# Reading a nanobody interface with a DUF488 protein

The surface this nanobody covers is a stretch of loops and neighbouring helices on a DUF488 domain-containing protein. It displays arginines and lysines alongside tryptophans and a leucine.

Target sequence: MVRIKRMYDPPEPGDGRRLLTDRLWPRGMTKEAARIDDWIKELAPSTELRTWFGHDPARWDEFKARYKEELQAKADLLAKLRAEAKKGTITLLFAARDTEHNNAVVLKEMLE

Starting nanobody: EVQLVESGGGLVQAGGSLRLSCVASGIIDPDDQMAWYRQPPGNERDWVATIVLEETDYADSVKGRFTVSRDNAKNTLYLQMNSLEPEDTATYYCWDIDLDIWGQGTLVTVSS

The two are predicted to dock like this:
Amino acid sequence: MVRIKRMYDPPEPGDGRRLLTDRLWPRGMTKEAARIDDWIKELAPSTELRTWFGHDPARWDEFKARYKEELQAKADLLAKLRAEAKKGTITLLFAARDTEHNNAVVLKEMLE
Amino acid sequence: EVQLVESGGGLVQAGGSLRLSCVASGIIDPDDQMAWYRQPPGNERDWVATIVLEETDYADSVKGRFTVSRDNAKNTLYLQMNSLEPEDTATYYCWDIDLDIWGQGTLVTVSS
């Protein structure tokens, strides 16, 4: 099962494996408070794409298309995560305030 | 194994300035996200500033007074602290977030 969750929301036992997929470490967070199991920076959007998007909802459709294109190069890693999600829960963590327009939303679509 | 060592702390009067240094024992990837945290006496560790490549970010309480910078040739992270207030009294730590290594800290005491 694949879930998404803001990094700043409290960790819960139902989260399963907690995976940060942002390039940047969440502002003000410690490793102790975050309780992540892995930081998978390789799945984050490129710096150029992230900066261009700037969390602007008007750019969302193009962001999704370009990010999915970048993820084509990560097929082996995505396949590993799909296999893990069949065995248990994985939770993709993100820092963005917009819970509907962020990289974790796209990753969840790619993993399901 | 890379080690981080902070220095430059001390006693300073309110309104004064200090520059903290964090020297790495080896080469730090310029793409590593580096941060300053501080722990006031009897309190939890608080985020102060973050730098990655040319991007910087600051806690609201220090914005405009503190400047984080790095000198990659010297493997050194800096924190310039101006207009110091008694509330800035804390032990200051540097953190290489990508490597997950912390320095031992340097004490800053701001007297009124």

All structures here are models, and every binding effect is computed from them rather than measured. Numbering is sequential along each chain. Residues belong to the nanobody unless marked as the target's, and each mutant is built on and compared with the baseline, the best design so far.

## 1. E55->R

How does E55->R alter recognition of the target?

Result: Predicted recognition is essentially unchanged, so the baseline stays. E55 in CDR2 only grazes target R50. Arginine puts a like charge nearby, but there is apparently little to lose at this loose contact.

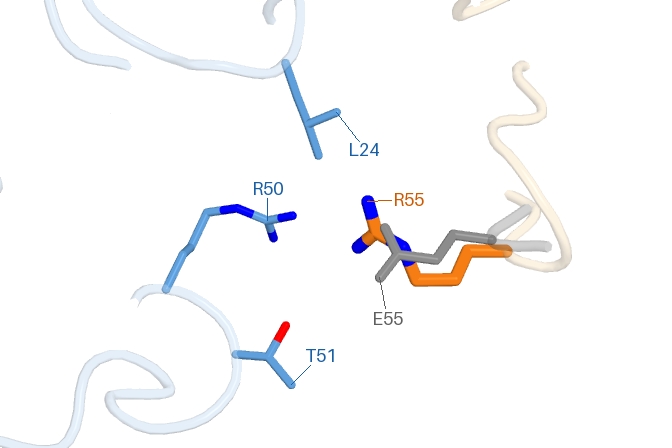
E55->R near target L24, R50 and T51, with the old side chain gray, the new one orange and target residues blue. Each close-up shows one of several predicted models, with close polar atoms joined by dashes; the text counts only contacts that most of the models share.

## 2. E55->W/I97->V

Does E55->W/I97->V bind more poorly or more strongly than the baseline?

Result: Far more poorly, by prediction. I97 in CDR3 rests against target W25 and W39, and the mutant cannot be placed reliably. Shorter valine may underfill that space, though the bulky W55 could also be responsible.

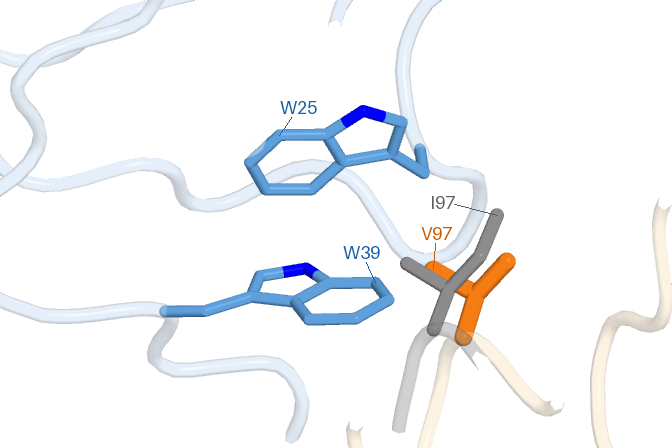
I97->V with target W25 and W39.

## 3. Q33->L/E55->N

How does Q33->L/E55->N fare against the target?

Result: It is predicted to fare much worse, with no dependable pose. Q33 in CDR1 lies against target W25 and hydrogen-bonds to its backbone. Leucine's side chain cannot make that bond, a plausible cause, although N55 is not tested separately.

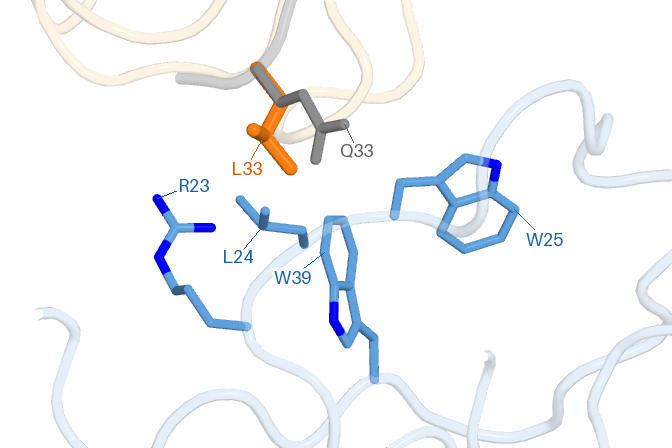
Q33->L, laid onto the earlier design's pose, with target R23, L24, W25 and W39.

## 4. Q33->I/D98->M

What impact does Q33->I/D98->M have on binding?

Result: Strongly negative, the model suggests, and the pose becomes uncertain. D98 in CDR3 forms salt bridges with target R23 and K41. Methionine lacks its charge and isoleucine lacks the amide of Q33, so either loss may matter.

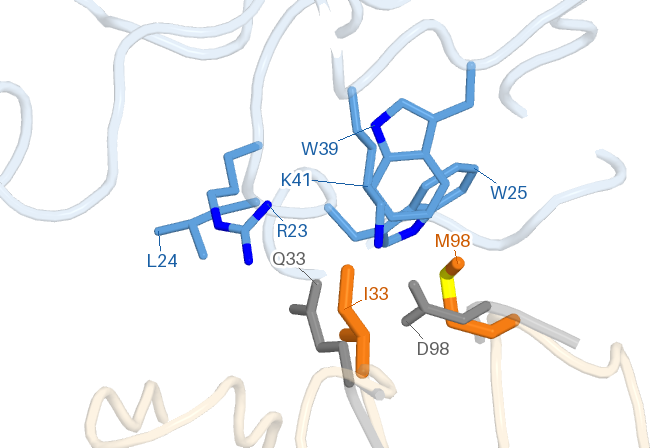
Q33->I/D98->M with target R23, L24, W25, W39 and K41.

## 5. D100->Q

Which way does D100->Q shift affinity?

Result: Downward; predicted affinity drops. D100 in CDR3 forms a salt bridge with target K31. The longer, neutral glutamine still touches that lysine but gives up the charge pairing, which may account for the decline.

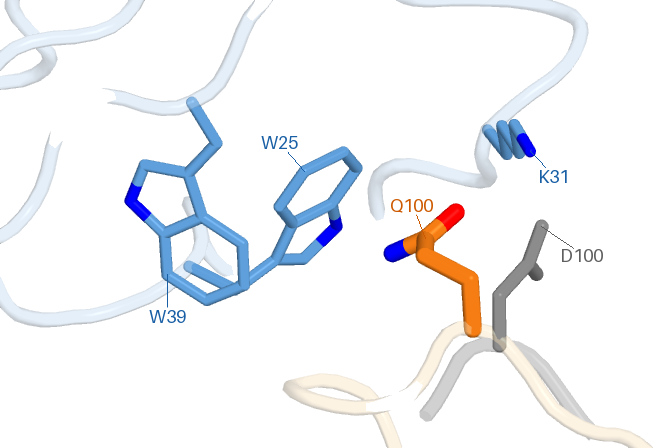
D100->Q with target W25, K31 and W39.

## 6. D57->V/Y58->F

Should D57->V/Y58->F bind better or worse than the baseline?

Result: Worse, by prediction, and without a settled pose. Both CDR2 residues hold target R27, D57 by packing and a salt bridge, Y58 by a backbone hydrogen bond. Phenylalanine keeps the backbone, making the lost acid the likelier culprit.

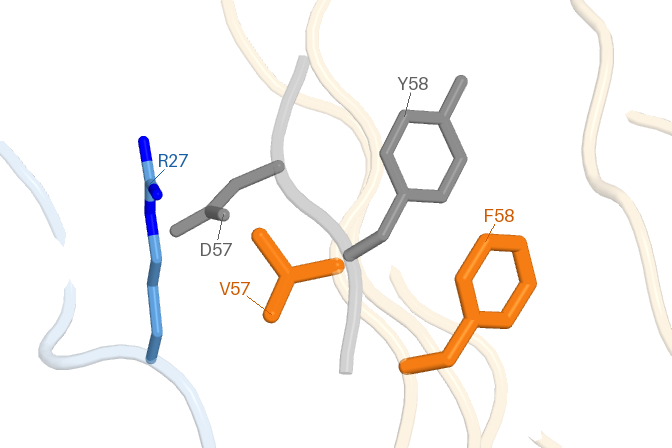
D57->V/Y58->F with target R27.

## 7. I97->L/D98->N

What does I97->L/D98->N do to recognition?

Result: Modelled recognition worsens sharply, and no convincing pose emerges. Leucine changes the branching of the side chain against target W25 and W39, while asparagine removes the charge facing target R23 and K41. This mutant alone cannot separate the effects.

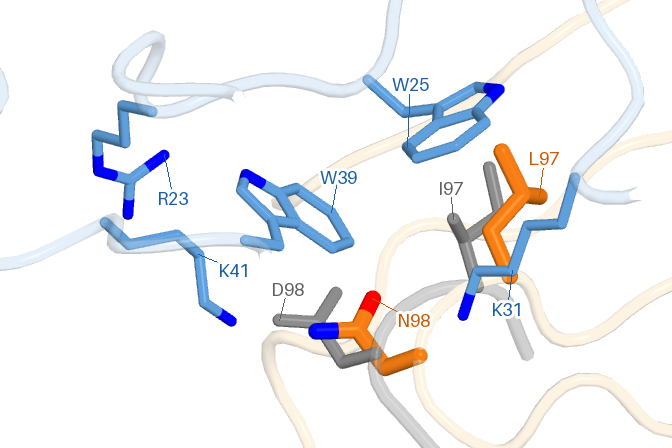
I97->L/D98->N with target R23, W25, K31, W39 and K41.

## 8. D98->N

Does D98->N alone bind more poorly or more strongly?

Result: More poorly, the model indicates. N98 still leans on target W39, but the salt bridges disappear, as does the backbone hydrogen bond from D31 to target R23. Charge appears to matter here. The steeper fall in mutant 7 suggests that I97->L adds harm of its own.

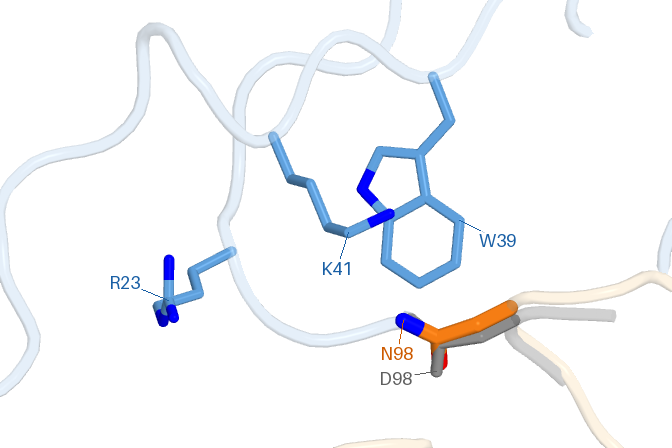
D98->N with target R23, W39 and K41.

## 9. L53->E/D100->N

How does L53->E/D100->N fare?

Result: It is predicted to fare better and becomes the baseline. L53 in CDR2 has no lasting contact, whereas E53 forms a salt bridge with target R23, which D31 and D98 release. N100 trades the salt bridge to target K31 for packing. Meanwhile Q33 reaches target W39, and I97 gains a backbone hydrogen bond to target K31. The new acid is an appealing explanation, but neither mutation is isolated.

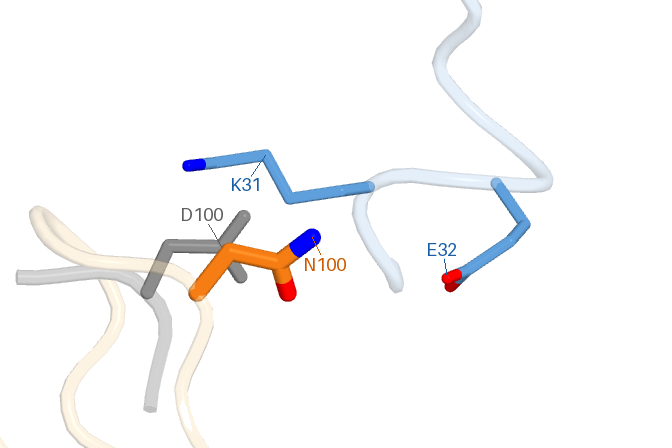
D100->N with target K31 and E32.

## 10. V52->W

How would you describe the impact of V52->W?

Result: Negligible in the prediction, so V52 stays. This CDR2 valine only brushes target R23 and L24, while tryptophan packs against target L24 and T47. D31 takes over target R23 from E53, Q33 loses target W39, and Y37 replaces W95 against target T30. Gains and losses seem to cancel.

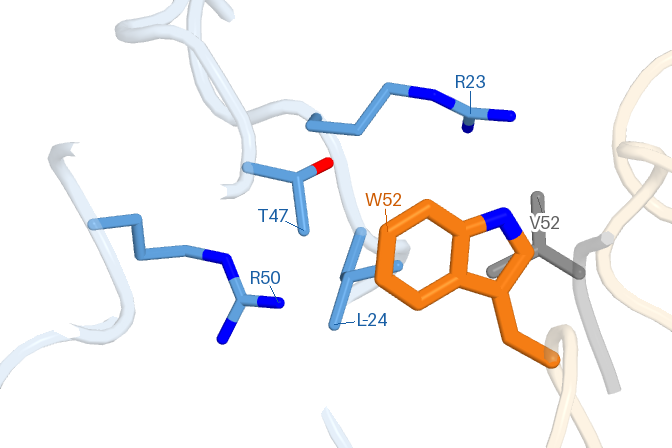
V52->W with target R23, L24, T47 and R50.

## 11. Q33->R/D57->N

In which direction does Q33->R/D57->N move affinity?

Result: Steeply downward in the model, which finds no reliable placement. Q33 now hydrogen-bonds to the backbone of target R23 and W25. Arginine brings bulk and positive charge into this already basic patch, while N57 cannot keep the salt bridge to target R27. Either could be costly.

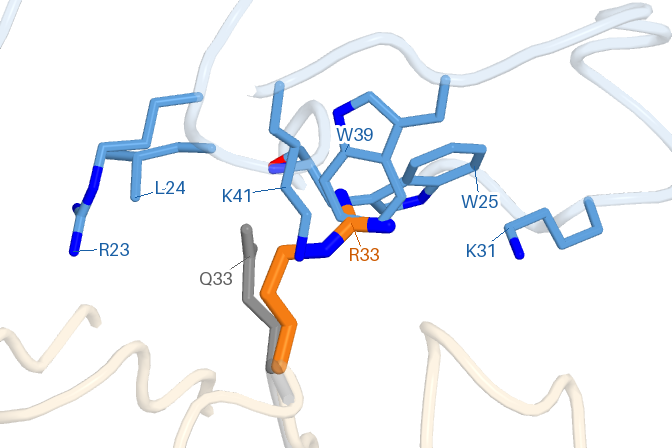
Q33->R, laid onto the earlier design's pose, with target R23, L24, W25, K31, W39 and K41.

## 12. Y58->D/D98->I

Should Y58->D/D98->I bind better or worse?

Result: Much worse, by prediction, with the pose unresolved. Isoleucine cannot keep the salt bridge from D98 to target K41. Replacing the ring of Y58 might also disturb the backbone that holds target R27.

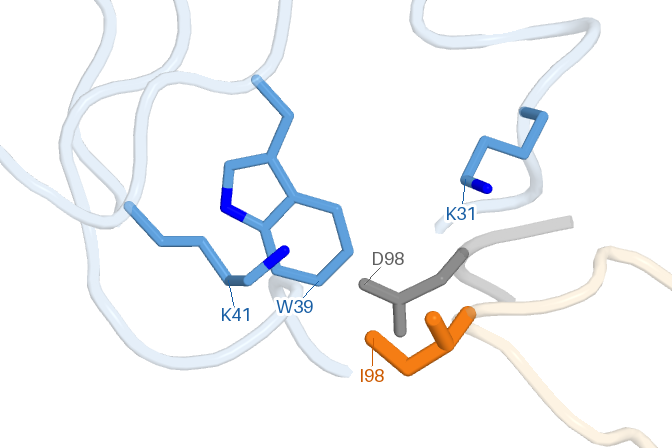
D98->I with target K31, W39 and K41.

## 13. E53->D/I97->Y

How does E53->D/I97->Y change recognition?

Result: Predicted recognition deteriorates greatly, leaving no trustworthy pose. Aspartate keeps the charge of E53 but may fall short of target R23. Tyrosine may crowd target W25 and W39, where isoleucine fits.

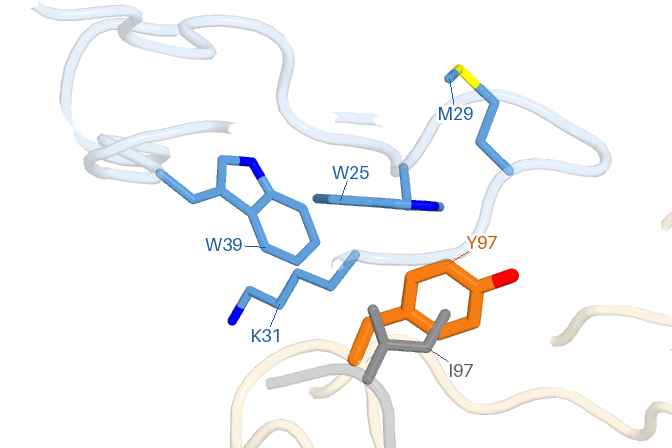
I97->Y with target W25, M29, K31 and W39.

## 14. A59->V/L99->K

Does A59->V/L99->K bind more poorly or more strongly?

Result: More strongly, by prediction, and both mutations are carried forward. Position 59 in CDR2 only skims target R27 before and after, and position 99 in CDR3 makes no persistent contact. The contacts do not explain the gain.

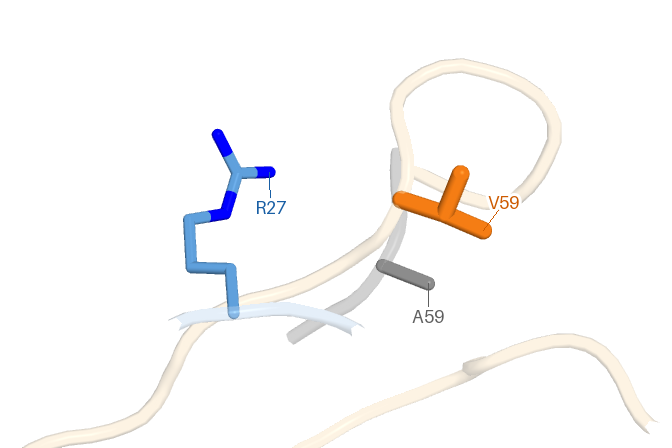
A59->V with target R27.

## 15. Q33->L/D57->E

How does Q33->L/D57->E fare?

Result: It is predicted to fare far worse and cannot be positioned with confidence. Leucine again removes the side chain that bonds to the target backbone. E57 retains its charge, but the extra length may misalign it with target R27.

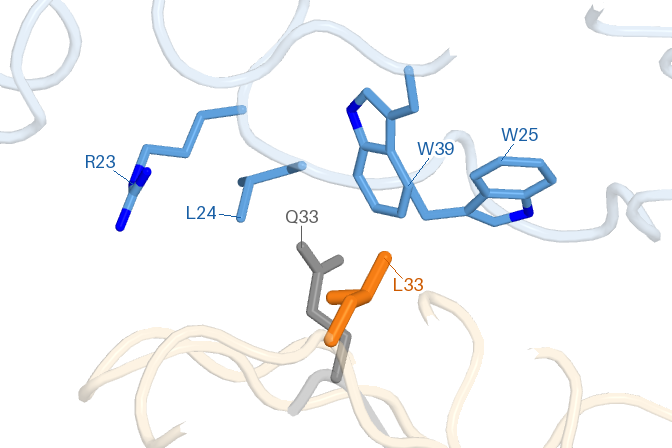
Q33->L with target R23, L24, W25 and W39.

## 16. V52->A

What is the impact of V52->A on binding?

Result: Positive in the prediction, making this mutant the baseline. Valine and alanine both make only glancing contact with target L24, so the contacts offer no explanation. Since tryptophan brings no net gain either, added packing seems unnecessary here.

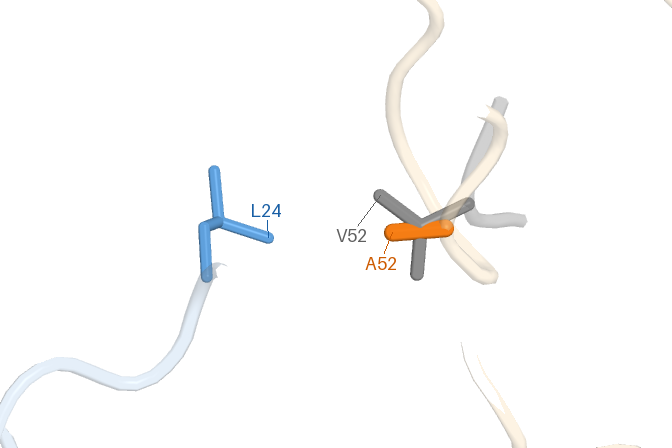
V52->A with target L24.

## 17. I97->H/D98->E

Which way does I97->H/D98->E shift affinity?

Result: Far downward, as computed, with no dependable pose. Histidine puts a polar ring against target W25. Glutamate preserves the charge facing target K41 but lengthens a side chain lying on target W39. Either could spoil the fit.

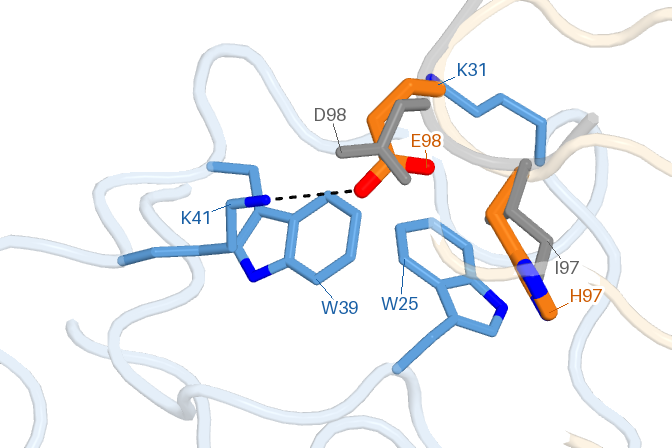
I97->H/D98->E with target W25, K31, W39 and K41.

## 18. E55->F

Should E55->F bind better or worse?

Result: Worse, according to the model. In this baseline E55 forms a salt bridge with target R50, and phenylalanine exchanges it for packing on target L24. That bridge is absent from the starting design, which may be why E55->R is tolerated there.

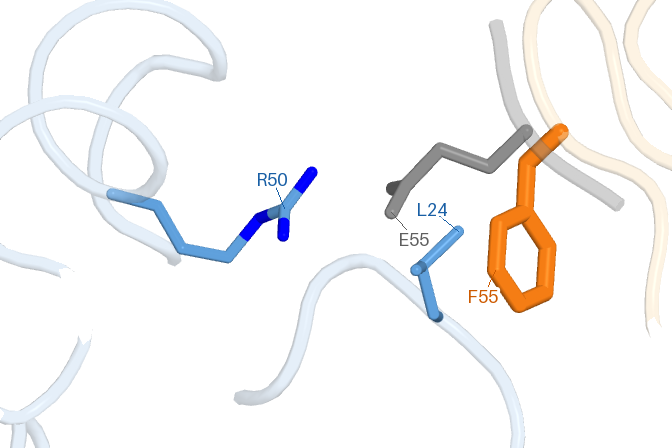
E55->F with target L24 and R50.

## 19. N100->G

How does N100->G affect recognition?

Result: Predicted recognition worsens greatly. N100 lies against target K31, which glycine hardly reaches. Lost packing and a more flexible CDR3 may both contribute.

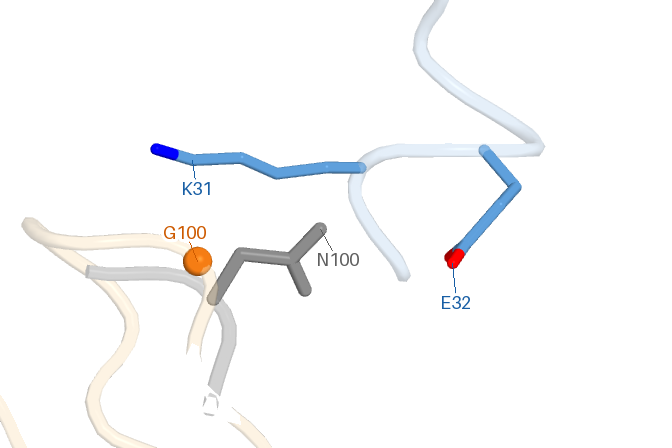
N100->G with target K31 and E32.

## What the predictions favor

The best design is mutant 16, carrying V52->A/L53->E/A59->V/L99->K/D100->N. It is predicted to bind far better than the start, with moderate confidence in its interface.

Final nanobody: EVQLVESGGGLVQAGGSLRLSCVASGIIDPDDQMAWYRQPPGNERDWVATIAEEETDYVDSVKGRFTVSRDNAKNTLYLQMNSLEPEDTATYYCWDIDKNIWGQGTLVTVSS

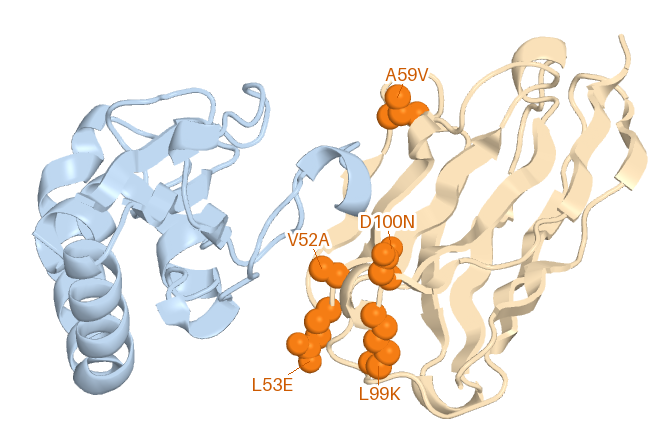
The final complex, with the target pale blue, the nanobody pale orange and side chains that differ from the start as orange spheres.

The predictions favor acids facing the target's basic residues: E53 at R23, E55 at R50, D57 at R27 and D98 at K41. Single mutations support this at 55 and 98. Nearby, E54 hydrogen-bonds to target T47, and the backbone of Y58 to target R27.

Around the target's tryptophans, they favor the polar Q33, which bonds to the target backbone, and the branched, hydrophobic I97 beside W95. Every mutant altering 33 or 97 is predicted to bind far worse, though each carries another mutation too. Framework Y37 and W47 cover the target loop from R27 to T30.

Position 52 does best small, and position 100 appears to need a short polar side chain against target K31. The predictions argue against glycine at 100, against giving up the salt bridges at 55 or 98, and against assuming that a similar side chain will fit at 97.